# Shaping a minibinder against the Cas9 HNH domain

The target is the HNH domain of the CRISPR-associated endonuclease Cas9 from Campylobacter jejuni.

Target sequence: NHSQRAKIEKEQNENYKAKKDAELECEKLGLKINSKNILKLRLFKEQKEFCAYSGEKIKISDLQDEKMLEIDHIYPYSRSFDDSYMNKVLVFTKQNQEKLNQTPFEAFGNDSAKWQKIEVLAKNLPTKKQKRILDKNYKDKEQKNFKDRNL

Starting minibinder sequence: MEALMERARELAEKYKGTPLAKEIMAIGELLFKNYSKWAKDEDYIRMAIGDLEDFIEELVEEAAQ

Modelled complex:
Amino acid sequence: NHSQRAKIEKEQNENYKAKKDAELECEKLGLKINSKNILKLRLFKEQKEFCAYSGEKIKISDLQDEKMLEIDHIYPYSRSFDDSYMNKVLVFTKQNQEKLNQTPFEAFGNDSAKWQKIEVLAKNLPTKKQKRILDKNYKDKEQKNFKDRNL
Amino acid sequence: MEALMERARELAEKYKGTPLAKEIMAIGELLFKNYSKWAKDEDYIRMAIGDLEDFIEELVEEAAQ
Repeated sequence: NHSQRAKIEKEQNENYKAKKDAELECEKLGLKINSKNILKLRLFKEQKEFCAYSGEKIKISDLQDEKMLEIDHIYPYSRSFDDSYMNKVLVFTKQNQEKLNQTPFEAFGNDSAKWQKIEVLAKNLPTKKQKRILDKNYKDKEQKNFKDRNL
Repeated sequence: MEALMERARELAEKYKGTPLAKEIMAIGELLFKNYSKWAKDEDYIRMAIGDLEDFIEELVEEAAQ
């Protein structure tokens, strides 16, 4: 489809610019310019500087501390084999330790106040991330996922 | 970067004889171009492969509708 090709090309151009902007920001913050820090900064800006699961403001000092933040797979990698950008969010390490090998709904959906906050936070994210975060039925879909995903 | 293009060829072969095969190769080439600066960063290439698979999954789902 011609319009799908144009959409993908536009998204790739925007991703390239976001990567270049993140490289410059690494220099400003004194962070090593590597793929992990570039990705952290891309996610940090996409999420408007808030943790995707707690809603706490991420400080610059948190970005400089290798132990405070983690890049989480929304659908756990062990179940999804999905290493795409659209399956990734930046969160405080504590949040990821509570989530483990669960989807956000599986881990946090039984706490209605926290789940409602996650729903609001997801509105700042691209549609593909929103769909993954808000998915209440991932277990029903695991068998139907694109089966050629793996490492 | 060879791993990315090899994965694209594997996926295109799965859909051989359909229009999707050509689209898969085109997407692989776009990702190759965009990730080429970081071609030696294995984690970054792994994400690029994931992005390829994510785009292909979207295309397959749309074709099935």

Every structure and binding outcome described here is a computational prediction rather than a measurement.

## The binder's three helices

The starting sequence is our first working design. Substitution set K14R, N34H, Y44N and M47N is predicted to underperform it. The binder's Met47 lies against target Leu39, Ser84, Tyr85 and Lys88, whereas Asn47 offers only a hydrogen bond to Lys88. His34 gives up hydrogen bonds to target Gln12 and Lys19, and Asn44 loses the tyrosine's packing on target Lys19 and Ser35. Arg14 gains a salt bridge to target Asp148, and the binder shifts position. Lost packing is a plausible cost, but no substitution can be blamed alone.

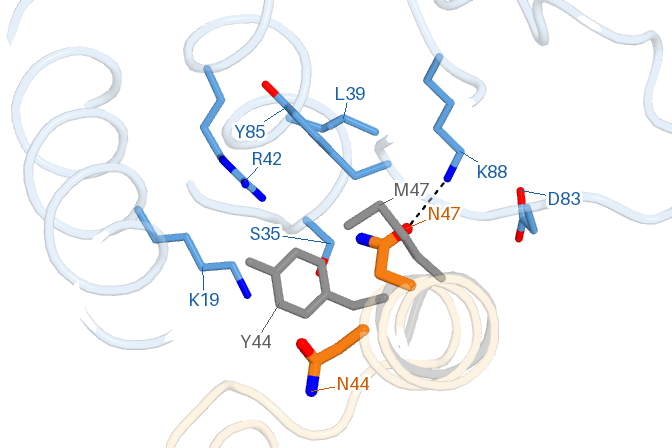
M47N and Y44N near target Lys19, Ser35, Leu39, Tyr85 and Lys88, with old side chains in gray, new ones in orange and target residues in blue. Here and below, any dashes link polar atoms that lie close in one sampled model; a bond that most other predictions lack is treated as absent in the text.

Should K14Y be adopted, the target is expected to be held about equally tightly. Lys14, on the binder's first helix, has no stable partner, while tyrosine reaches target Leu151. Elsewhere, binder Phe55 loses its contact with target Ile8. A new contact need not bring a net gain, and Lys14 stays.

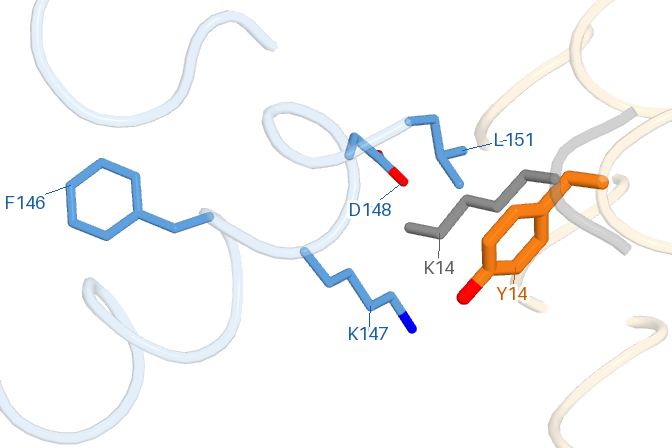
K14Y beside target Phe146, Lys147, Asp148 and Leu151.

D51T on the target: a large predicted impairment. Asp51, on the binder's third helix, hydrogen-bonds to the backbone of target Tyr85. With threonine there, the binder can no longer be placed reliably. A backbone partner has little freedom to adjust, so the short, branched threonine may be unable to meet it as the carboxylate does. Asp51 is retained.

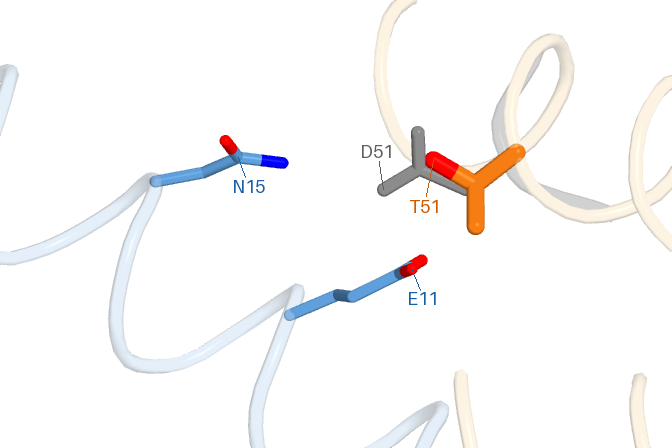
D51T with target Glu11 and Asn15, the previous binder superimposed on the mutant's pose.

In the N34L mutant, the binder's modelled hold on the target is essentially unchanged. On the second helix, leucine trades asparagine's hydrogen bond to target Gln12 for packing against Gln12 and Tyr16, while the binder's backbone still bonds to target Lys19. The exchange appears roughly even and is not carried forward.

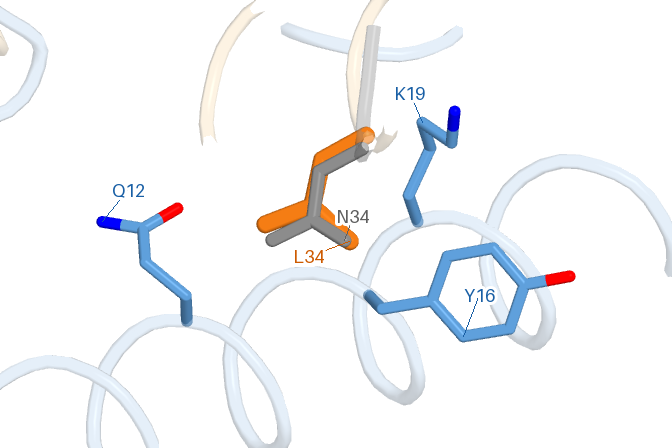
N34L among target Gln12, Tyr16 and Lys19.

Next comes the mutant with E23Y, W38Y, M47R and L59H, whose predicted binding is far weaker than the working design's. In the unchanged binder, Glu23 pairs with target Arg5, Trp38 bonds to target Glu23 and rests on Ile33 and Ile38, and Leu59 only grazes target Gln4. Arginine at binder position 47 would bring a charge into methionine's partly nonpolar site. The mutant has no dependable bound structure, so the cause remains open, and the set is dropped.

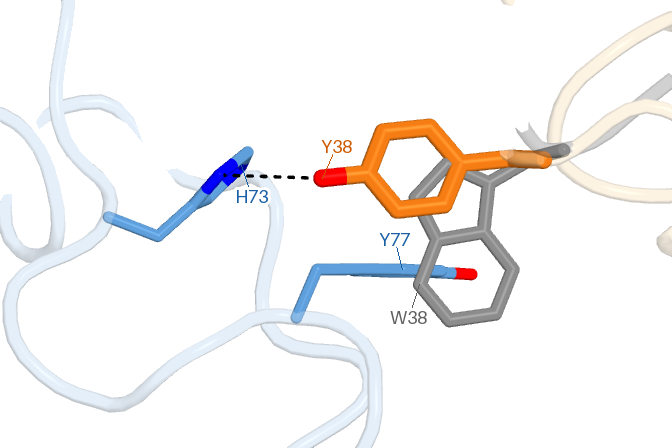
W38Y with target His73 and Tyr77, the previous binder overlaid on the mutant's pose.

Substitution A26L, set against the working design, roughly matches it in predicted binding. Ala26 on the second helix only brushes target Arg5, and the longer leucine settles against it. Binder Glu62, meanwhile, loses its hydrogen bond to target Gln4. The site seems to have room for bulk without rewarding it, so alanine stays.

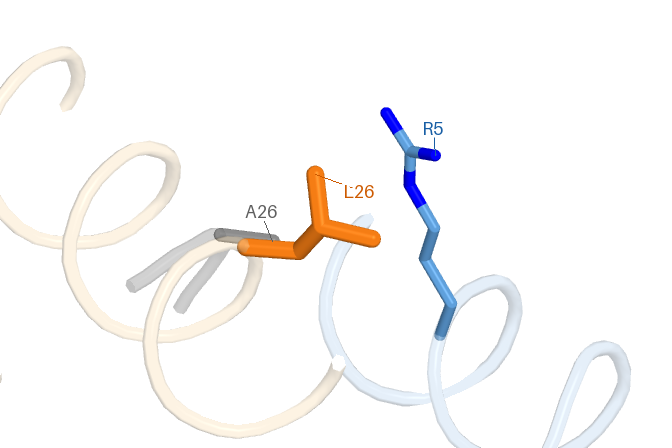
A26L next to target Arg5.

## Charged patches on the target

Should R46E and D51W be adopted, the target is predicted to be held far more weakly. On the third helix, Glu46 puts a negative charge where arginine pairs with target Asp83, and Trp51 removes the carboxylate that bonds to target Tyr85. No convincing binding arrangement emerges. Since D51T alone is so damaging, losing Asp51 could suffice to explain this, and neither substitution is kept.

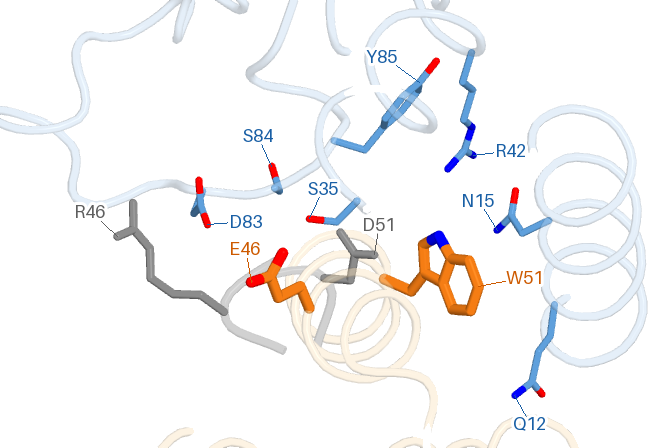
D51W and R46E, with target residues including Arg42, Asp83, Ser84 and Tyr85.

L30E with N34W on the target: probable impairment, according to the prediction. The binder's Leu30 rests against target Glu9, and Glu30, though it touches target Ile8, brings a like charge close to that acid. Trp34 lies against target Gln12 but loses the hydrogen bonds to Gln12 and Lys19. Repulsion is a reasonable suspect, although the two substitutions are not separated. The working design stands.

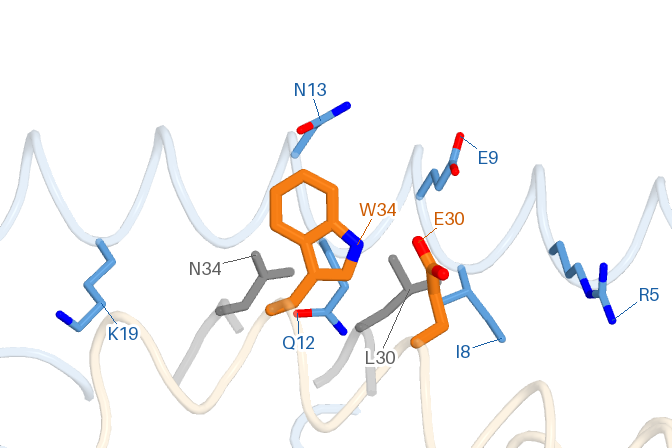
N34W and L30E facing target Ile8, Glu9, Gln12 and Lys19.

In the mutant carrying R7H, K14W, K37T and D54Y, the binder's computed hold is about the same. His7 loses arginine's contacts with target Asp148, while Trp14 reaches target Leu151. Thr37 gives up both a salt bridge to target Glu23 and a like-charge approach to Lys20, bonding to Lys19 instead. Tyr54 forfeits salt bridges to target Lys128 and Arg132 but lies against Met86 and Lys128. Gains and losses may cancel, and the set is left behind.

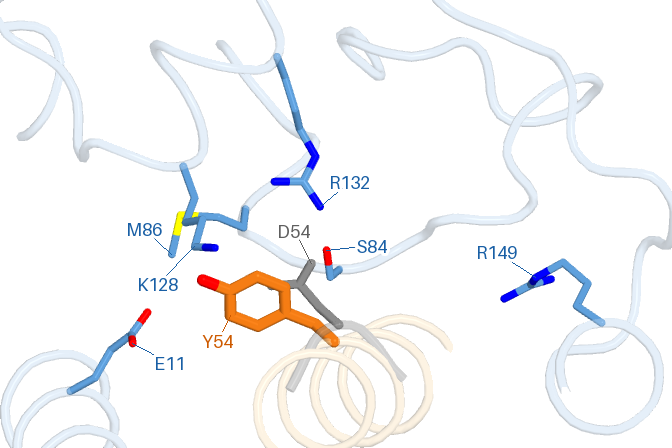
D54Y among target Met86, Lys128 and Arg132.

For the mutant with R7K, L30E, R46K and D54F, predicted binding is far weaker than that of the working design. The lysines preserve charge but lack the broad guanidinium groups of the arginines that meet target Asp148 and Asp83. Glu30 again risks repelling target Glu9, and Phe54 cannot form salt bridges. Without a trustworthy structure these are only possibilities, and the tolerated Tyr54 cautions against blaming the aromatic ring alone. None is adopted.

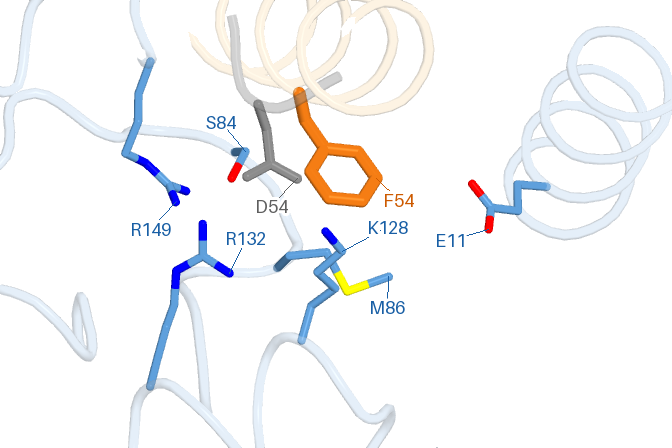
D54F with target Ser84, Met86, Lys128 and Arg132.

## The target's first helix and nearby loops

Substitution set K14E and F55Y is predicted to outperform the working design. On the third helix, Tyr55 keeps phenylalanine's contact with target Ile8 and adds hydrogen bonds to target Glu11 and Gln12. Binder position 14 has no stable partner before or after. The added hydroxyl is the visible explanation, since it reaches polar neighbors without sacrificing packing, but the charge reversal at 14 may also contribute. Both substitutions enter the working design.

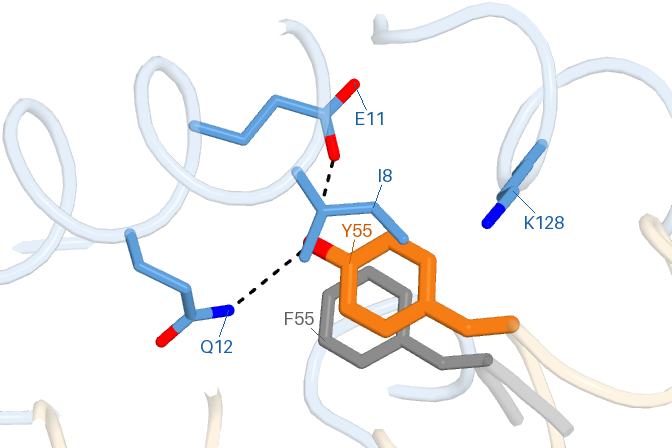
F55Y beside target Ile8, Glu11, Gln12 and Lys128.

Should K37W be adopted, the target is expected to be held slightly more tightly. In the current working design, Lys37 on the second helix leans on target Tyr16. Tryptophan lies against target Lys20 instead, and binder Leu30 gains contact with target Gln12. A broad, uncharged ring plausibly suits the hydrocarbon stem of a lysine. Trp37 is carried forward.

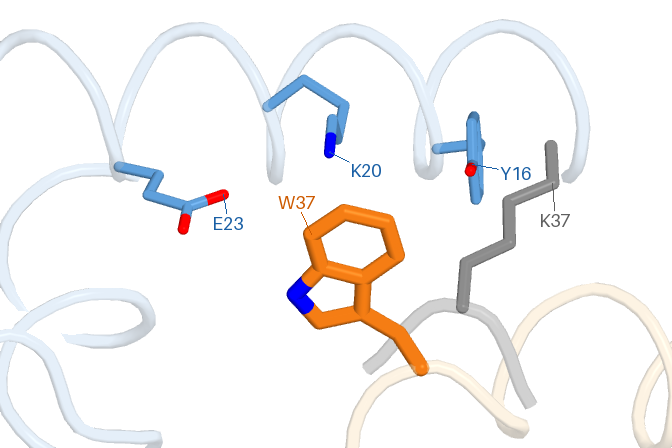
K37W near target Tyr16, Lys20 and Glu23, the previous binder superimposed on the mutant's pose.

R46Y on the target: a predicted impairment. The binder's Arg46 both lies against target Asp83 and forms a salt bridge with it, whereas tyrosine scarcely reaches it. This lone substitution suggests that the acidic loop residue prefers a positive partner to an aromatic one. Arg46 stays.

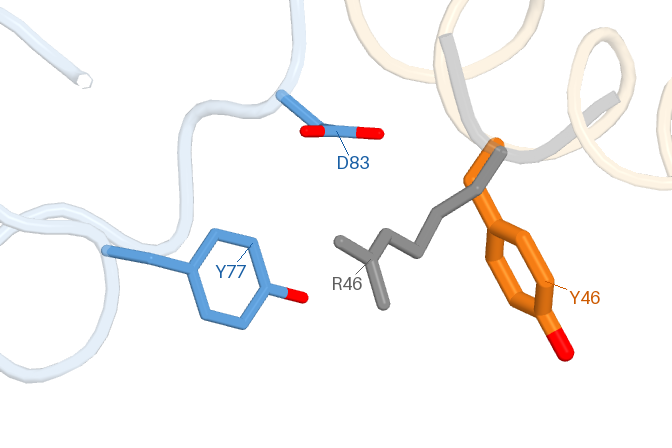
R46Y beside target Tyr77 and Asp83.

In the mutant with L30I, Y44D, I56V and E57K, the binder's modelled hold is stronger. Ile30 keeps leucine's contacts with target Ile8, Glu9 and Gln12 and adds Arg5. The third-helix substitutions all shed contacts: Asp44 leaves target Lys19 and only skims Ser35, Val56 and Lys57 leave target Phe146, and Lys57 also loses glutamate's salt bridge to target Arg149. Isoleucine may fit the target helix better, but the contacts do not fully explain the gain. All four join the working design.

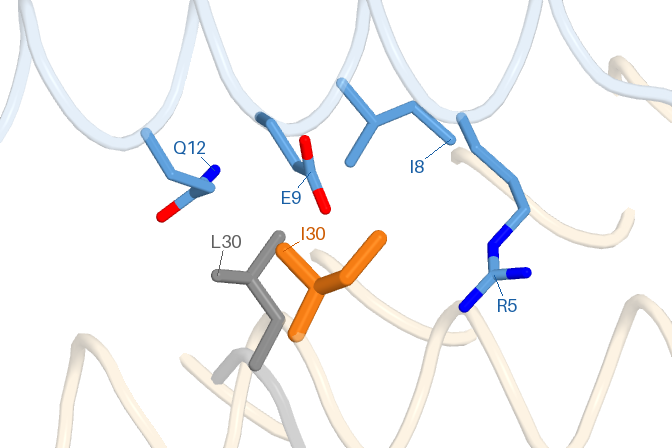
L30I against target Arg5, Ile8, Glu9 and Gln12.

## The binder's second and third helices and their connecting loop

The mutant assessed next carries K40R, D54M, K57E and E58D, and its predicted binding is weaker than the working design's. In the loop, Arg40 keeps lysine's salt bridge to target Glu23 but approaches the positive target Lys19. Met54 exchanges salt bridges to target Lys128 and Arg132 for wider packing, and the shorter Asp58 keeps target Lys128 but loses Lys7. Glu57 gains salt bridges to target Lys141 and Arg149, apparently too little to compensate. The set is not kept.

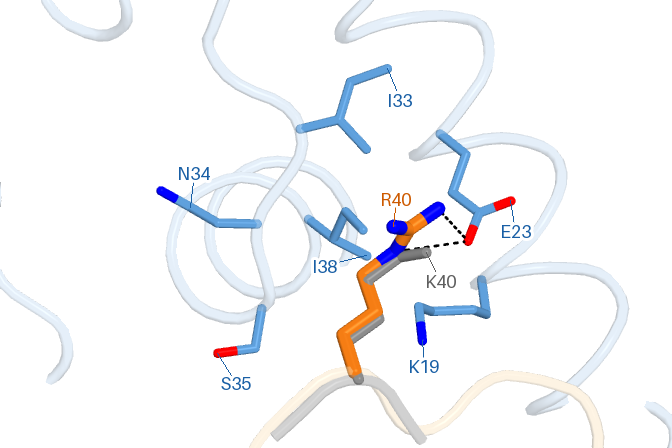
K40R among target Lys19, Glu23, Asn34 and Ile38.

Substitution set N34Q, W38E, D43Y and D51L is predicted to underperform the working design by a wide margin. Beforehand, binder Asn34 touches target Gln12, Trp38 lies against target Tyr16 and Lys19, and Asp43 hardly meets the target. Glu38 removes a large aromatic surface, and the Leu51 side chain cannot hydrogen-bond to target Tyr85. The binder's placement becomes uncertain, as in every mutant lacking Asp51, though the other substitutions may share responsibility. All are discarded.

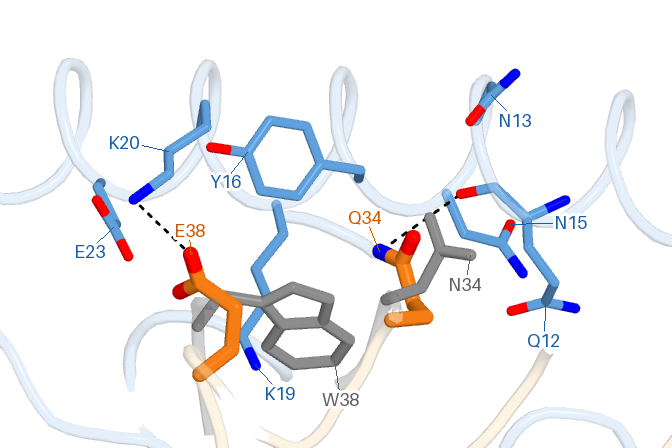
W38E and N34Q with target Gln12, Tyr16, Lys19 and Glu23.

Should I30H and N34A be adopted, the target is expected to be held more weakly. His30 retains target Ile8 and Glu9 but loses Arg5 and Gln12, while Ala34 still touches target Gln12. A flat, polar ring may cover this stretch of helix less well than isoleucine, although alanine's share is unknown. The working design is unchanged.

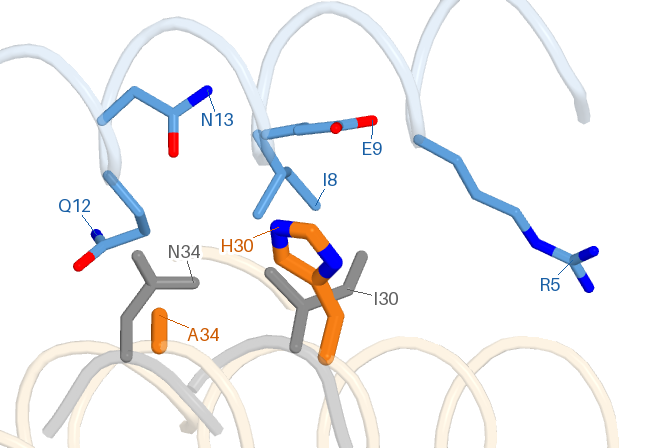
I30H and N34A along target Arg5, Ile8, Glu9 and Gln12.

## The interface as a whole

The best design in the series carries K14E, L30I, K37W, Y44D, F55Y, I56V and E57K. Its predicted binding is far better than that of the starting design, and its interface is modelled with confidence.

Its sequence: MEALMERARELAEEYKGTPLAKEIMAIGEILFKNYSWWAKDEDDIRMAIGDLEDYVKELVEEAAQ

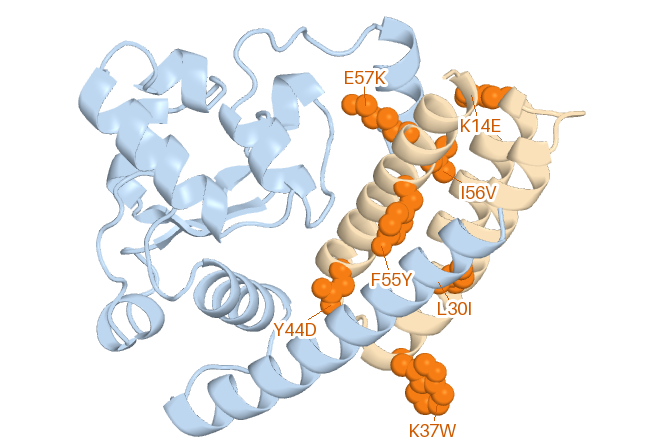
The whole complex, with the target in pale blue, the binder in pale orange and side chains that differ from the start as orange spheres.

The predictions favor an interface carried by the binder's second and third helices. The clearest preference is for aspartate at 51, bonded to the backbone of target Tyr85. Nearby, they favor arginine at 46 opposite target Asp83 and, less certainly, methionine at 47 against target Leu39, Ser84, Tyr85 and Lys88.

Facing the target's first helix, the favored binder has an aliphatic side chain at 30, tryptophan at 38, and tyrosine at 55 to combine packing with hydrogen bonds, though each is tested only alongside other substitutions. Tryptophan at 37 adds a slight predicted benefit. Acids at 54 and 58 complement target Lys7, Lys128 and Arg132, although tyrosine at 54 is tolerated in one combination.

Extra packing at binder positions 14, 26 or 34 brings no clear predicted gain on its own, and the contacts at 44, 56 and 57 appear dispensable. The predictions argue against replacing Asp51 or removing the positive charge at 46 and, more tentatively, against acidic or polar side chains at 30 and the loss of Trp38 or Met47.